Antibody substitutions against an SMI1/KNR4 family protein

The target was an SMI1/KNR4 family protein from Cyanophyceae: MKWNWNTPAWETPIGLADGVELFCLPGSIVPEEGWPDTFWRHVSERHLLLGVEAQRVIRLFRELEPGESARCHFPPWGLAFYEWDTLLFAATLCYECNNAYIYTAQGKELRAFDPAGPNAARLRDVLKQHLPL

The starting antibody Fv, numbered sequentially along each chain: VH: EVQLVQSGAEVKKPGSSVKVSCKASGGRFRFSTISWVRQAPGQGLEWMGGIIIPIDYTNYAQKFQGRVTITADESTSTAYMELSSLRSEDTAVYYCARKDVLTPDGFDSWGQGTLVTVSS VL: NFMLTQPHSVSESPGKTVTISCTRSSGSIDDYKIYWYQQRPGSAPTTVIYRDDKRASGVPDRFSGSIDSSSNSASLTISGLKTEDEADYYCQSLDYSVRVAVFGGGTKLTVL

Co-folded model of the target and the binder:
């Protein structure tokens, strides 16, 4: 078995996920401190996906095309990944900033993605379908 | 450390309903799963259902579907289990148990149990 | 939909080692996490093992959990048995087909 010291914090836990909660955020700020209590205070619309719909979102998130992150982060949307009743991690997505922040017990991690990529576009469509803006 | 205190024992007639409360202190109630588990006299543990509070998701064992309702009130840090259409075979001790959704640990506390006796 | 089968009772002398089995009737035990609970007479249950092999806070390291894929079973092993270990022990897992928890039938441990 080979060691992988550079594995992204989301990559191993997402393999366990069987549910995803989609949620709206103000799109202005997400507090860096006070995770998760302060973070969840700003969530408005929520929609839980299970079964095949959840698996689709999990795959789309895993396969977000690589991109070049801008310096901003003003996320209107987020994802919370669950195994049964355990929160594995959450992510806040900013299509305008080409990035996601990943929140785990170990802290916050940046993931750049291409918002024009086909998986990113489909994920945006799923978010719009379930979360009215 | 989270402590769970349940409401007191109840004696009920067949066909009625019972609502058992489970008040949490300590910890972060919002980031909890509260499960309800019962134990008939001399029998093993039986999972009835649970609520994942942060996502407001409730699921029930098939045996109890349609008779059980589990709710939570964050303002009072209290979960409830209501069982309707009671029968004598519902005589049991009813436990609540809490899990922190932010960690992979199992239940970190159990209530003391509530005896519900169903008799004429 | 599956069952978790445990022996009805086991017994062993103080200082010895006992193993309590928990066999899953269908679906692979490797796909699901197993939990173990201890219930002393007249008391509420307490968690001993979570996620197959992790000890809950305050549980002595003489308690251990394991999975045997070839027999599709989980085991709780208690070494250095003490009289205070005398209790009922339950395994638990998920039924992912209906997203509910399933308990095993329970095992009475007697320490003679």
């Amino acid at each position: 078995m080979k060691w992988n010291w550079n594995t992204p914090a989301w990559e191993t836990p997402i393999g366990l996920a069987d549910g995803v909660e989609l949620f709206c955020l103000p799109g202005s700020i997400v507090p860096e401190e006070g995770w998760p209590d302060t973070f969840w205070r700003h969530v408005s619309e929520r929609h839980l996906l299970l079964g095949v719909e959840a698996q689709r979102v999990i795959r789309l998130f895993r396969e977000l095309e690589p991109g070049e992150s801008a310096r901003c982060h003003f996320p209107p949307w987020g994802l919370a990944f669950y195994e049964w009743d355990t929160l594995l991690f959450a992510a806040t997505l900013c299509y305008e900033c080409n990035n996601a922040y990943i929140y785990t017990a170990q802290g916050k991690e940046l993931r750049a993605f291409d918002p024009a990529g086909p998986n990113a576009a489909r994920l945006r469509d799923v978010l719009k379908q379930h979360l009215p803006l | 450390e989270v402590q769970l205190v349940q409401s007191g024992a109840e004696v009920k007639k067949p066909g009625s309903s019972v609502k058992v409360s489970c008040k949490a202190s300590g910890g972060r109630f919002r980031f909890s799963t509260i499960s309800w588990v019962r134990q008939a006299p001399g029998q093993g543990l039986e999972w009835m259902g649970g609520i994942i509070i942060p996502i407001d998701y409730t699921n029930y064992a098939q045996k109890f579907q349609g008779r059980v309702t589990i709710t939570a009130d964050e303002s009072t840090s209290t979960a409830y289990m209501e069982l309707s259409s009671l029968r004598s075979e519902d005589t049991a001790v009813y436990y609540c148990a809490r899990k922190d959704v932010l960690t992979p640990d199992g239940f970190d506390s159990w209530g003391q149990g509530t005896l519900v006796t169903v008799s004429s | 939909n599956f069952m978790l089968t445990q022996p009805h009772s086991v017994s062993e002398s103080p200082g010895k080692t006992v193993t309590i089995s928990c066999t899953r009737s269908s679906g692979s035990i490797d796909d699901y996490k197993i939990y173990w609970y201890q219930q002393r007479p007249g008391s509420a249950p307490t968690t001993v093992i979570y996620r197959d092999d992790k000890r809950a806070s305050g549980v002595p390291d003489r308690f251990s959990g394991s999975i045997d894929s070839s027999s599709n079973s989980a085991s709780l092993t208690i070494s250095g048995l003490k009289t205070e270990d005398e209790a009922d022990y339950y395994c638990q897992s998920l039924d992912y087909s209906v997203r509910v928890a399933v308990f095993g039938g329970g095992t009475k441990l007697t320490v003679l």

All structures and binding effects here were predicted, and experiments might show otherwise.

The first design made VH F31Y + VL K33Y and ranked higher than the start. In CDR-H1, VH Y31 kept the phenylalanine's packing against target P36, D37 and W40, and added hydrogen bonding to D37. In CDR-L1, VL K33 had only grazed target E83, whereas the tyrosine lay against target K2, which also gained a salt bridge to VL D52. Removing a positive charge may have made K2 easier to accommodate, though neither substitution was isolated here. This design became the incumbent, despite losing the salt bridge from VL R51 to target E83.

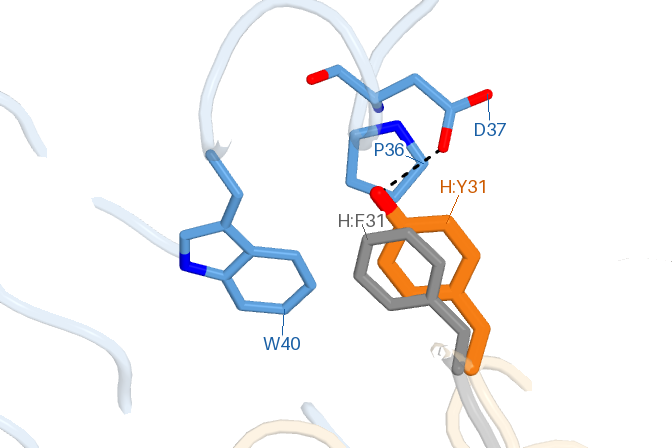
VH F31Y beside target P36, D37 and W40, with the old side chain gray, the new one orange and target residues blue. Only one of the repeated predictions is pictured each time, with dashes for its possible hydrogen bonds; the description keeps to bonds found in a majority of the models.

VH T33S + VL Y32D had a positive predicted effect. Both threonine and serine at VH 33 only brushed target D85. The aspartate gave up the packing of VL Y32 on target M1 and sat loosely by M1 and K2. An acid may suit this positively charged end of the target, but the contacts did not clearly explain the gain. Both substitutions were carried forward.

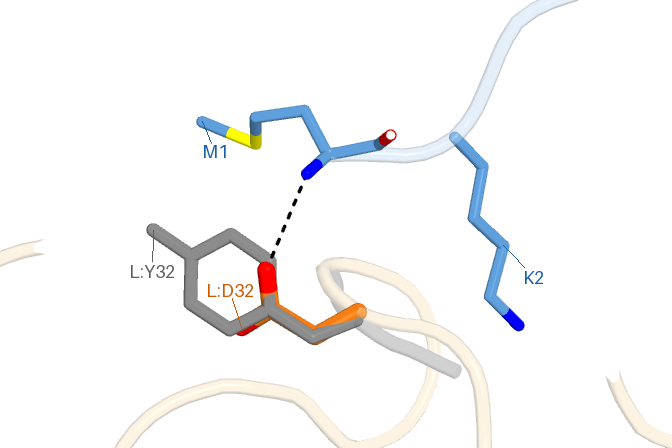
VL Y32D near target M1 and K2.

With VH P104K, the design ranked higher and became the incumbent. The CDR-H3 proline had rested on target W5. The lysine instead packed against target W3 and T86, formed a salt bridge with E83 and hydrogen-bonded to the M1 backbone. Lysine probably suited this site because its long hydrocarbon stem can lie along a ring while its charged tip reaches polar partners.

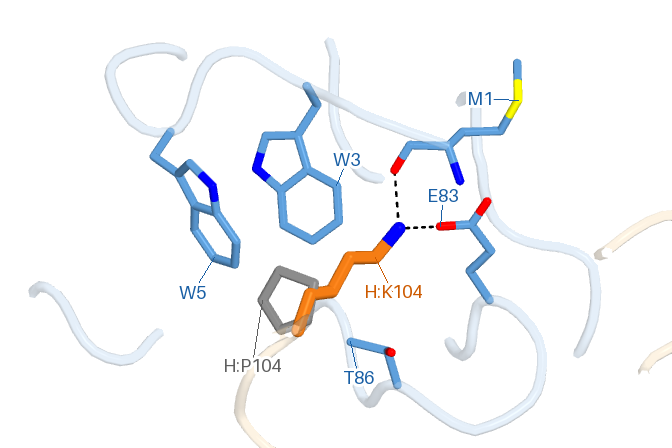
VH P104K among target M1, W3, W5, E83 and T86.

VH N59D + VH L102I left the ranking about level, so the incumbent stayed. In CDR-H2, aspartate preserved the asparagine's hydrogen bond and packing with target W84. In CDR-H3, isoleucine covered target W35, P36 and L87 as leucine had. Side chains of similar size apparently did the same jobs.

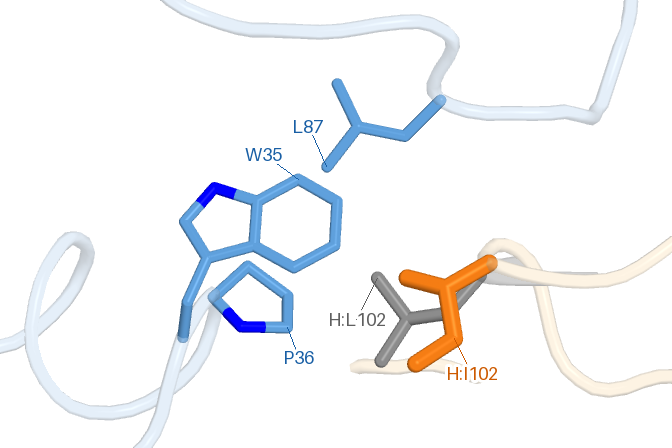
VH L102I beside target W35, P36 and L87.

For VH I52M + VH I55D, the predicted effect was strongly negative. In the incumbent's CDR-H2, VH I52 contacted target W84 and D85, and VH I55 lay against target E21, L48 and Y82. The variant could not be placed reliably on the target. An aspartate near acidic E21 and two hydrophobic residues was a plausible cause, though the methionine may have contributed.

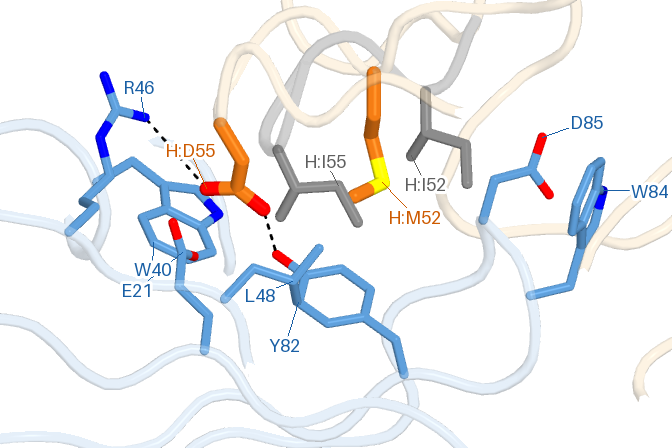
VH I52M + VH I55D with target E21, L48, Y82, W84 and D85.

VH K99G + VL R99H ranked far lower than the incumbent. The substitutions removed the basic partners of salt bridges in both CDR3 loops: VH K99 with target D85, and VL R99 with target D18. The arginine had also leaned on target W84. No dependable bound structure emerged, so lost charge pairing remained only a likely explanation.

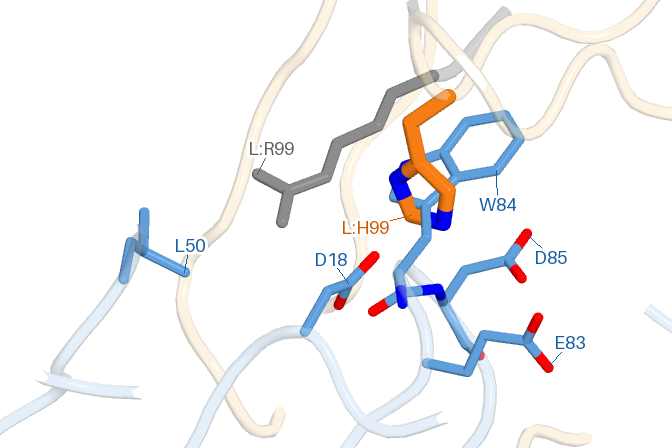
VL R99H, overlaid on the incumbent's pose, near target D18, L50, E83, W84 and D85.

The reversion VH Y31F had an essentially neutral predicted effect and was not kept. Phenylalanine still packed on target P36 and W40 but lost the hydrogen bond to D37, against which VH R28 now packed. The ring therefore seemed to matter more than the hydroxyl in this background.

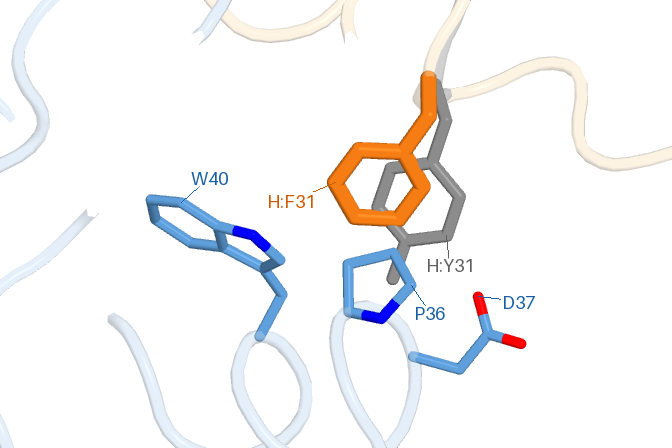
VH Y31F beside target P36, D37 and W40.

The design carrying VH I52R + VL D31E ranked much lower. The arginine retained contact with target W84 and D85, reached Y82 and hydrogen-bonded to the W84 backbone, while VL E31 lost the aspartate's faint contact with target M1 and K2. Elsewhere, VH P54 came off target W40 and VH K104 off target W3. Fitting a longer, charged residue at VH 52 may have cost more than its new contacts returned.

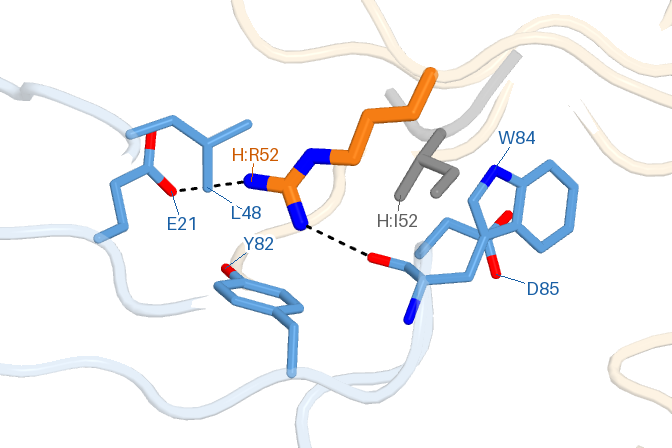
VH I52R among target E21, L48, Y82, W84 and D85.

VH P54G + VL D95Y ranked alongside the incumbent without replacing it. Glycine lost the proline's packing on target W40 but kept the backbone hydrogen bond to R46, which needs no particular binder side chain. VL 95 remained at the fringe of target W84. New contacts elsewhere with target D85 may have offset losses at W84 and W3.

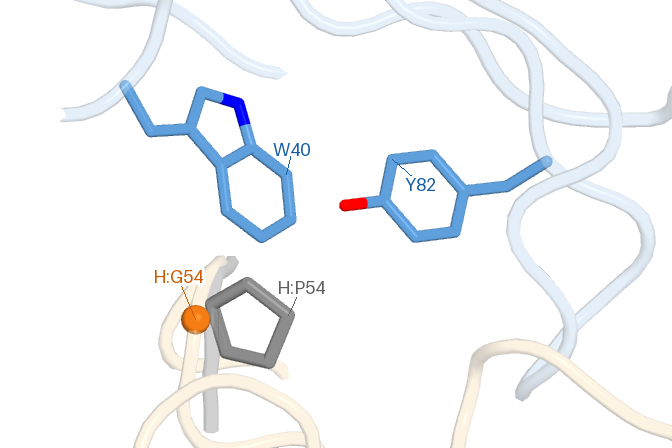
VH P54G near target W40 and Y82.

A large negative predicted effect followed VH R28K + VH K99L. VH R28 had formed a salt bridge with target D37, and VH K99 another with target D85. The variant's binding geometry was uncertain. Since lysine conserved the charge at VH 28, the uncharged leucine at VH 99 was the likelier cause.

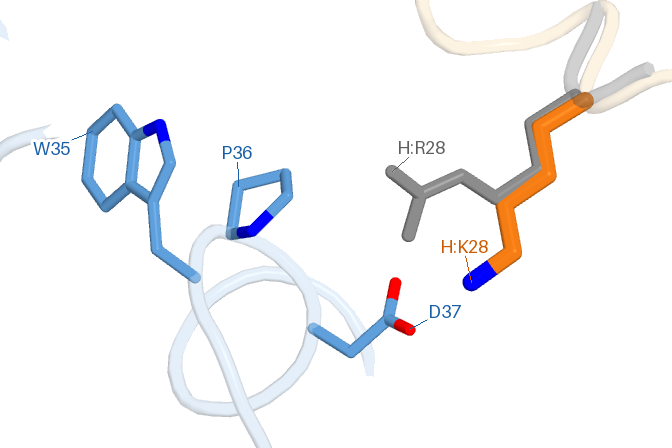
VH R28K, overlaid on the incumbent's pose, near target W35, P36 and D37.

VH K99N + VH V101F ranked far lower and gave no trustworthy complex. Asparagine could not replace the lysine's salt bridge with target D85, and a bulky phenylalanine may have disturbed the main-chain hydrogen bond between VH V101 and target L87. Every design lacking VH K99 fared poorly, although each also carried another substitution.

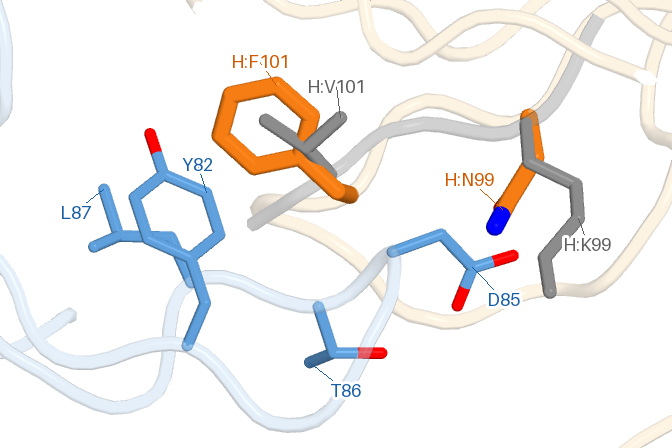
VH K99N + VH V101F, overlaid on the incumbent's pose, with target Y82, D85, T86 and L87.

The predicted effect of VL I29V + VL D52N was negative. VL I29 had only skimmed target K2, whereas VL D52 in CDR-L2 had formed a salt bridge with it, and neither replacement held a steady contact. VH K104 also lost its hydrogen bond to target M1. Neutralizing the aspartate probably loosened the hold on the target's N-terminus.

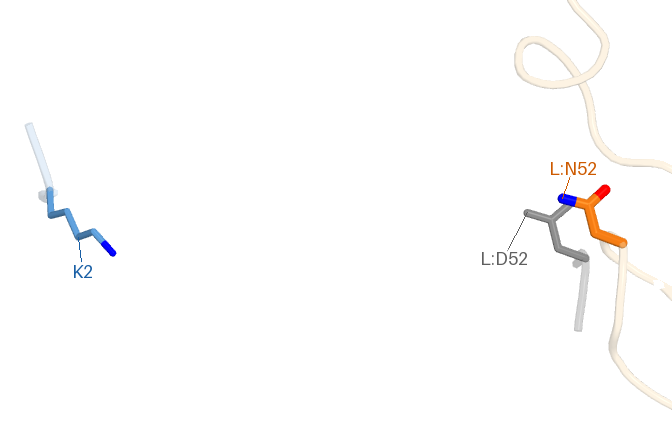
VL D52N near target K2.

With VH Y57W + VH K104W, the design ranked much lower. VH W57 kept the tyrosine's contacts with target L48 and L50 and added D18 and W84. VH W104 lay against target W3, W5 and T86 but lacked the lysine's bonds to E83 and M1. Contacts with target P36, D37 and W40 also thinned. Extra aromatic surface apparently could not repay these losses.

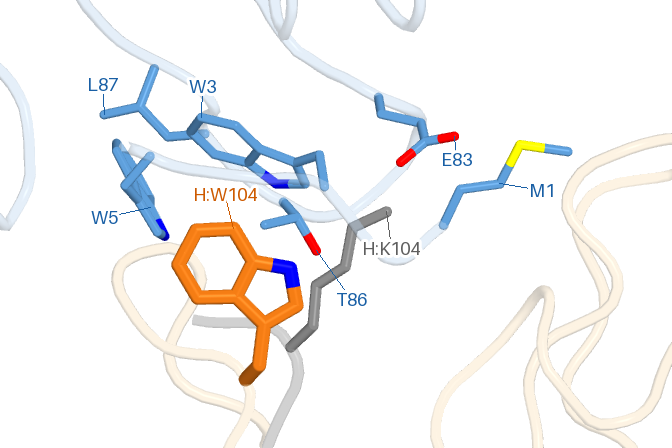
VH K104W among target M1, W3, W5, E83, T86 and L87.

On its own, VH L102Y ranked lower than the incumbent. Leucine had spanned target W35, P36 and L87, but tyrosine retained only L87, and VH Y31 lost its packing on target P36 and its hydrogen bond to D37. Since isoleucine had been tolerated, this site seemed to prefer a branched aliphatic side chain to a larger ring.

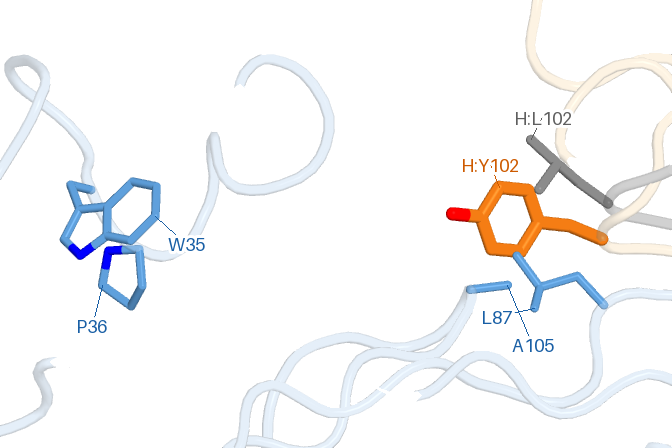
VH L102Y beside target W35, P36 and L87.

VL D32M produced a strongly negative predicted effect. In the incumbent, the aspartate hydrogen-bonded to the backbone of target M1, whereas methionine merely packed against that residue. Target W84 also lost packing from VH W47 and a hydrogen bond from VH N59. Together with the earlier replacement of tyrosine, this suggested that a small acid suited the N-terminus better than hydrophobic bulk.

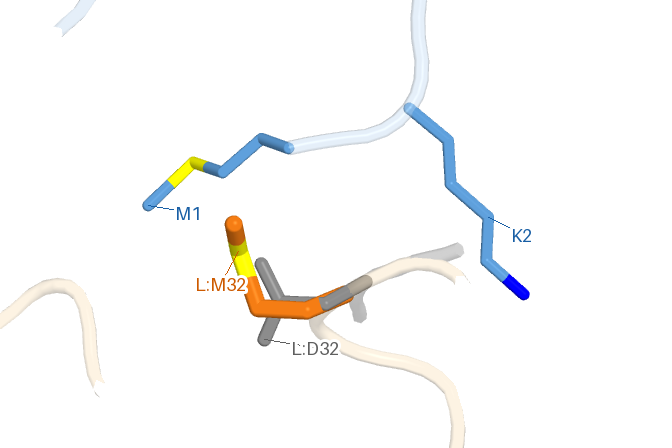
VL D32M near target M1 and K2.

VH Y31F + VL L94E made little difference to the ranking, and the incumbent stood. Phenylalanine again kept the ring packing without the hydrogen bond to target D37. In CDR-L3, glutamate lay against target W84 as leucine had, but brought its charge close to target D85. Any repulsion was apparently small or offset, perhaps by a new hydrogen bond from VH S33 to that aspartate.

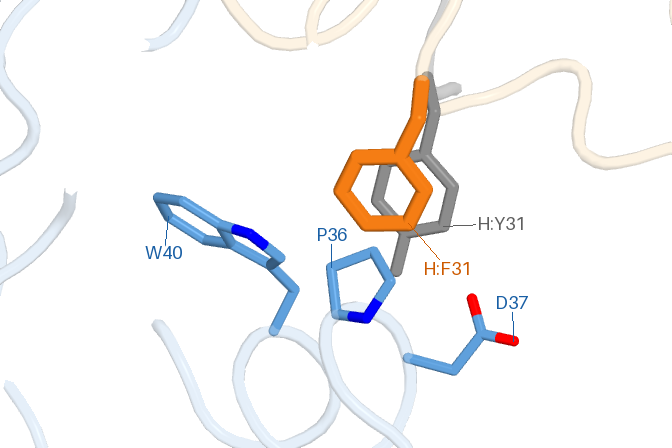
VH Y31F with target P36, D37 and W40.

The best design overall was the third, which ranked far higher than the start and carried VH F31Y + VH T33S + VH P104K + VL Y32D + VL K33Y: VH: EVQLVQSGAEVKKPGSSVKVSCKASGGRFRYSSISWVRQAPGQGLEWMGGIIIPIDYTNYAQKFQGRVTITADESTSTAYMELSSLRSEDTAVYYCARKDVLTKDGFDSWGQGTLVTVSS VL: NFMLTQPHSVSESPGKTVTISCTRSSGSIDDDYIYWYQQRPGSAPTTVIYRDDKRASGVPDRFSGSIDSSSNSASLTISGLKTEDEADYYCQSLDYSVRVAVFGGGTKLTVL

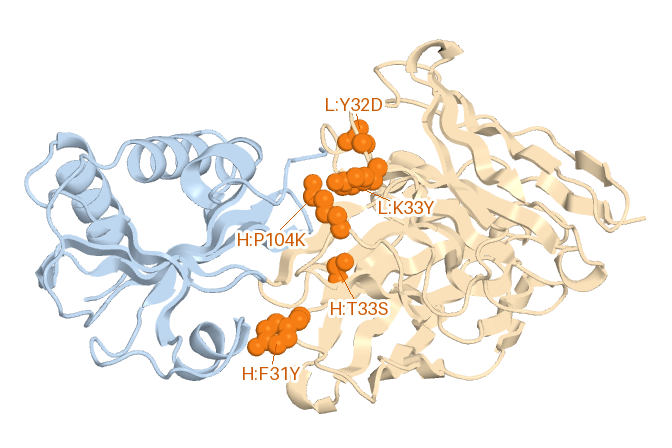
The final complex, with the target pale blue, the binder pale orange and side chains that differ from the start as orange spheres.

Against this target, the predictions favored matched charges around a hydrophobic contact surface. The clearest evidence, from single substitutions, supported lysine at VH 104 for target E83 and M1, aspartate at VL 32 for the target's N-terminus, and a branched aliphatic residue at VH 102 for target W35, P36 and L87. Either phenylalanine or tyrosine served at VH 31 against target P36 and W40. Paired substitutions argued, less directly, for keeping VH K99 opposite target D85, VL R99 opposite target D18, VL D52 opposite target K2, and the isoleucines at VH 52 and 55 against target W84, L48 and Y82.

The predictions disfavored removing those charges, placing charged residues at VH 52 or 55, and putting large rings at VH 102 or 104. Added packing was generally a poor exchange for a well-placed salt bridge or backbone hydrogen bond.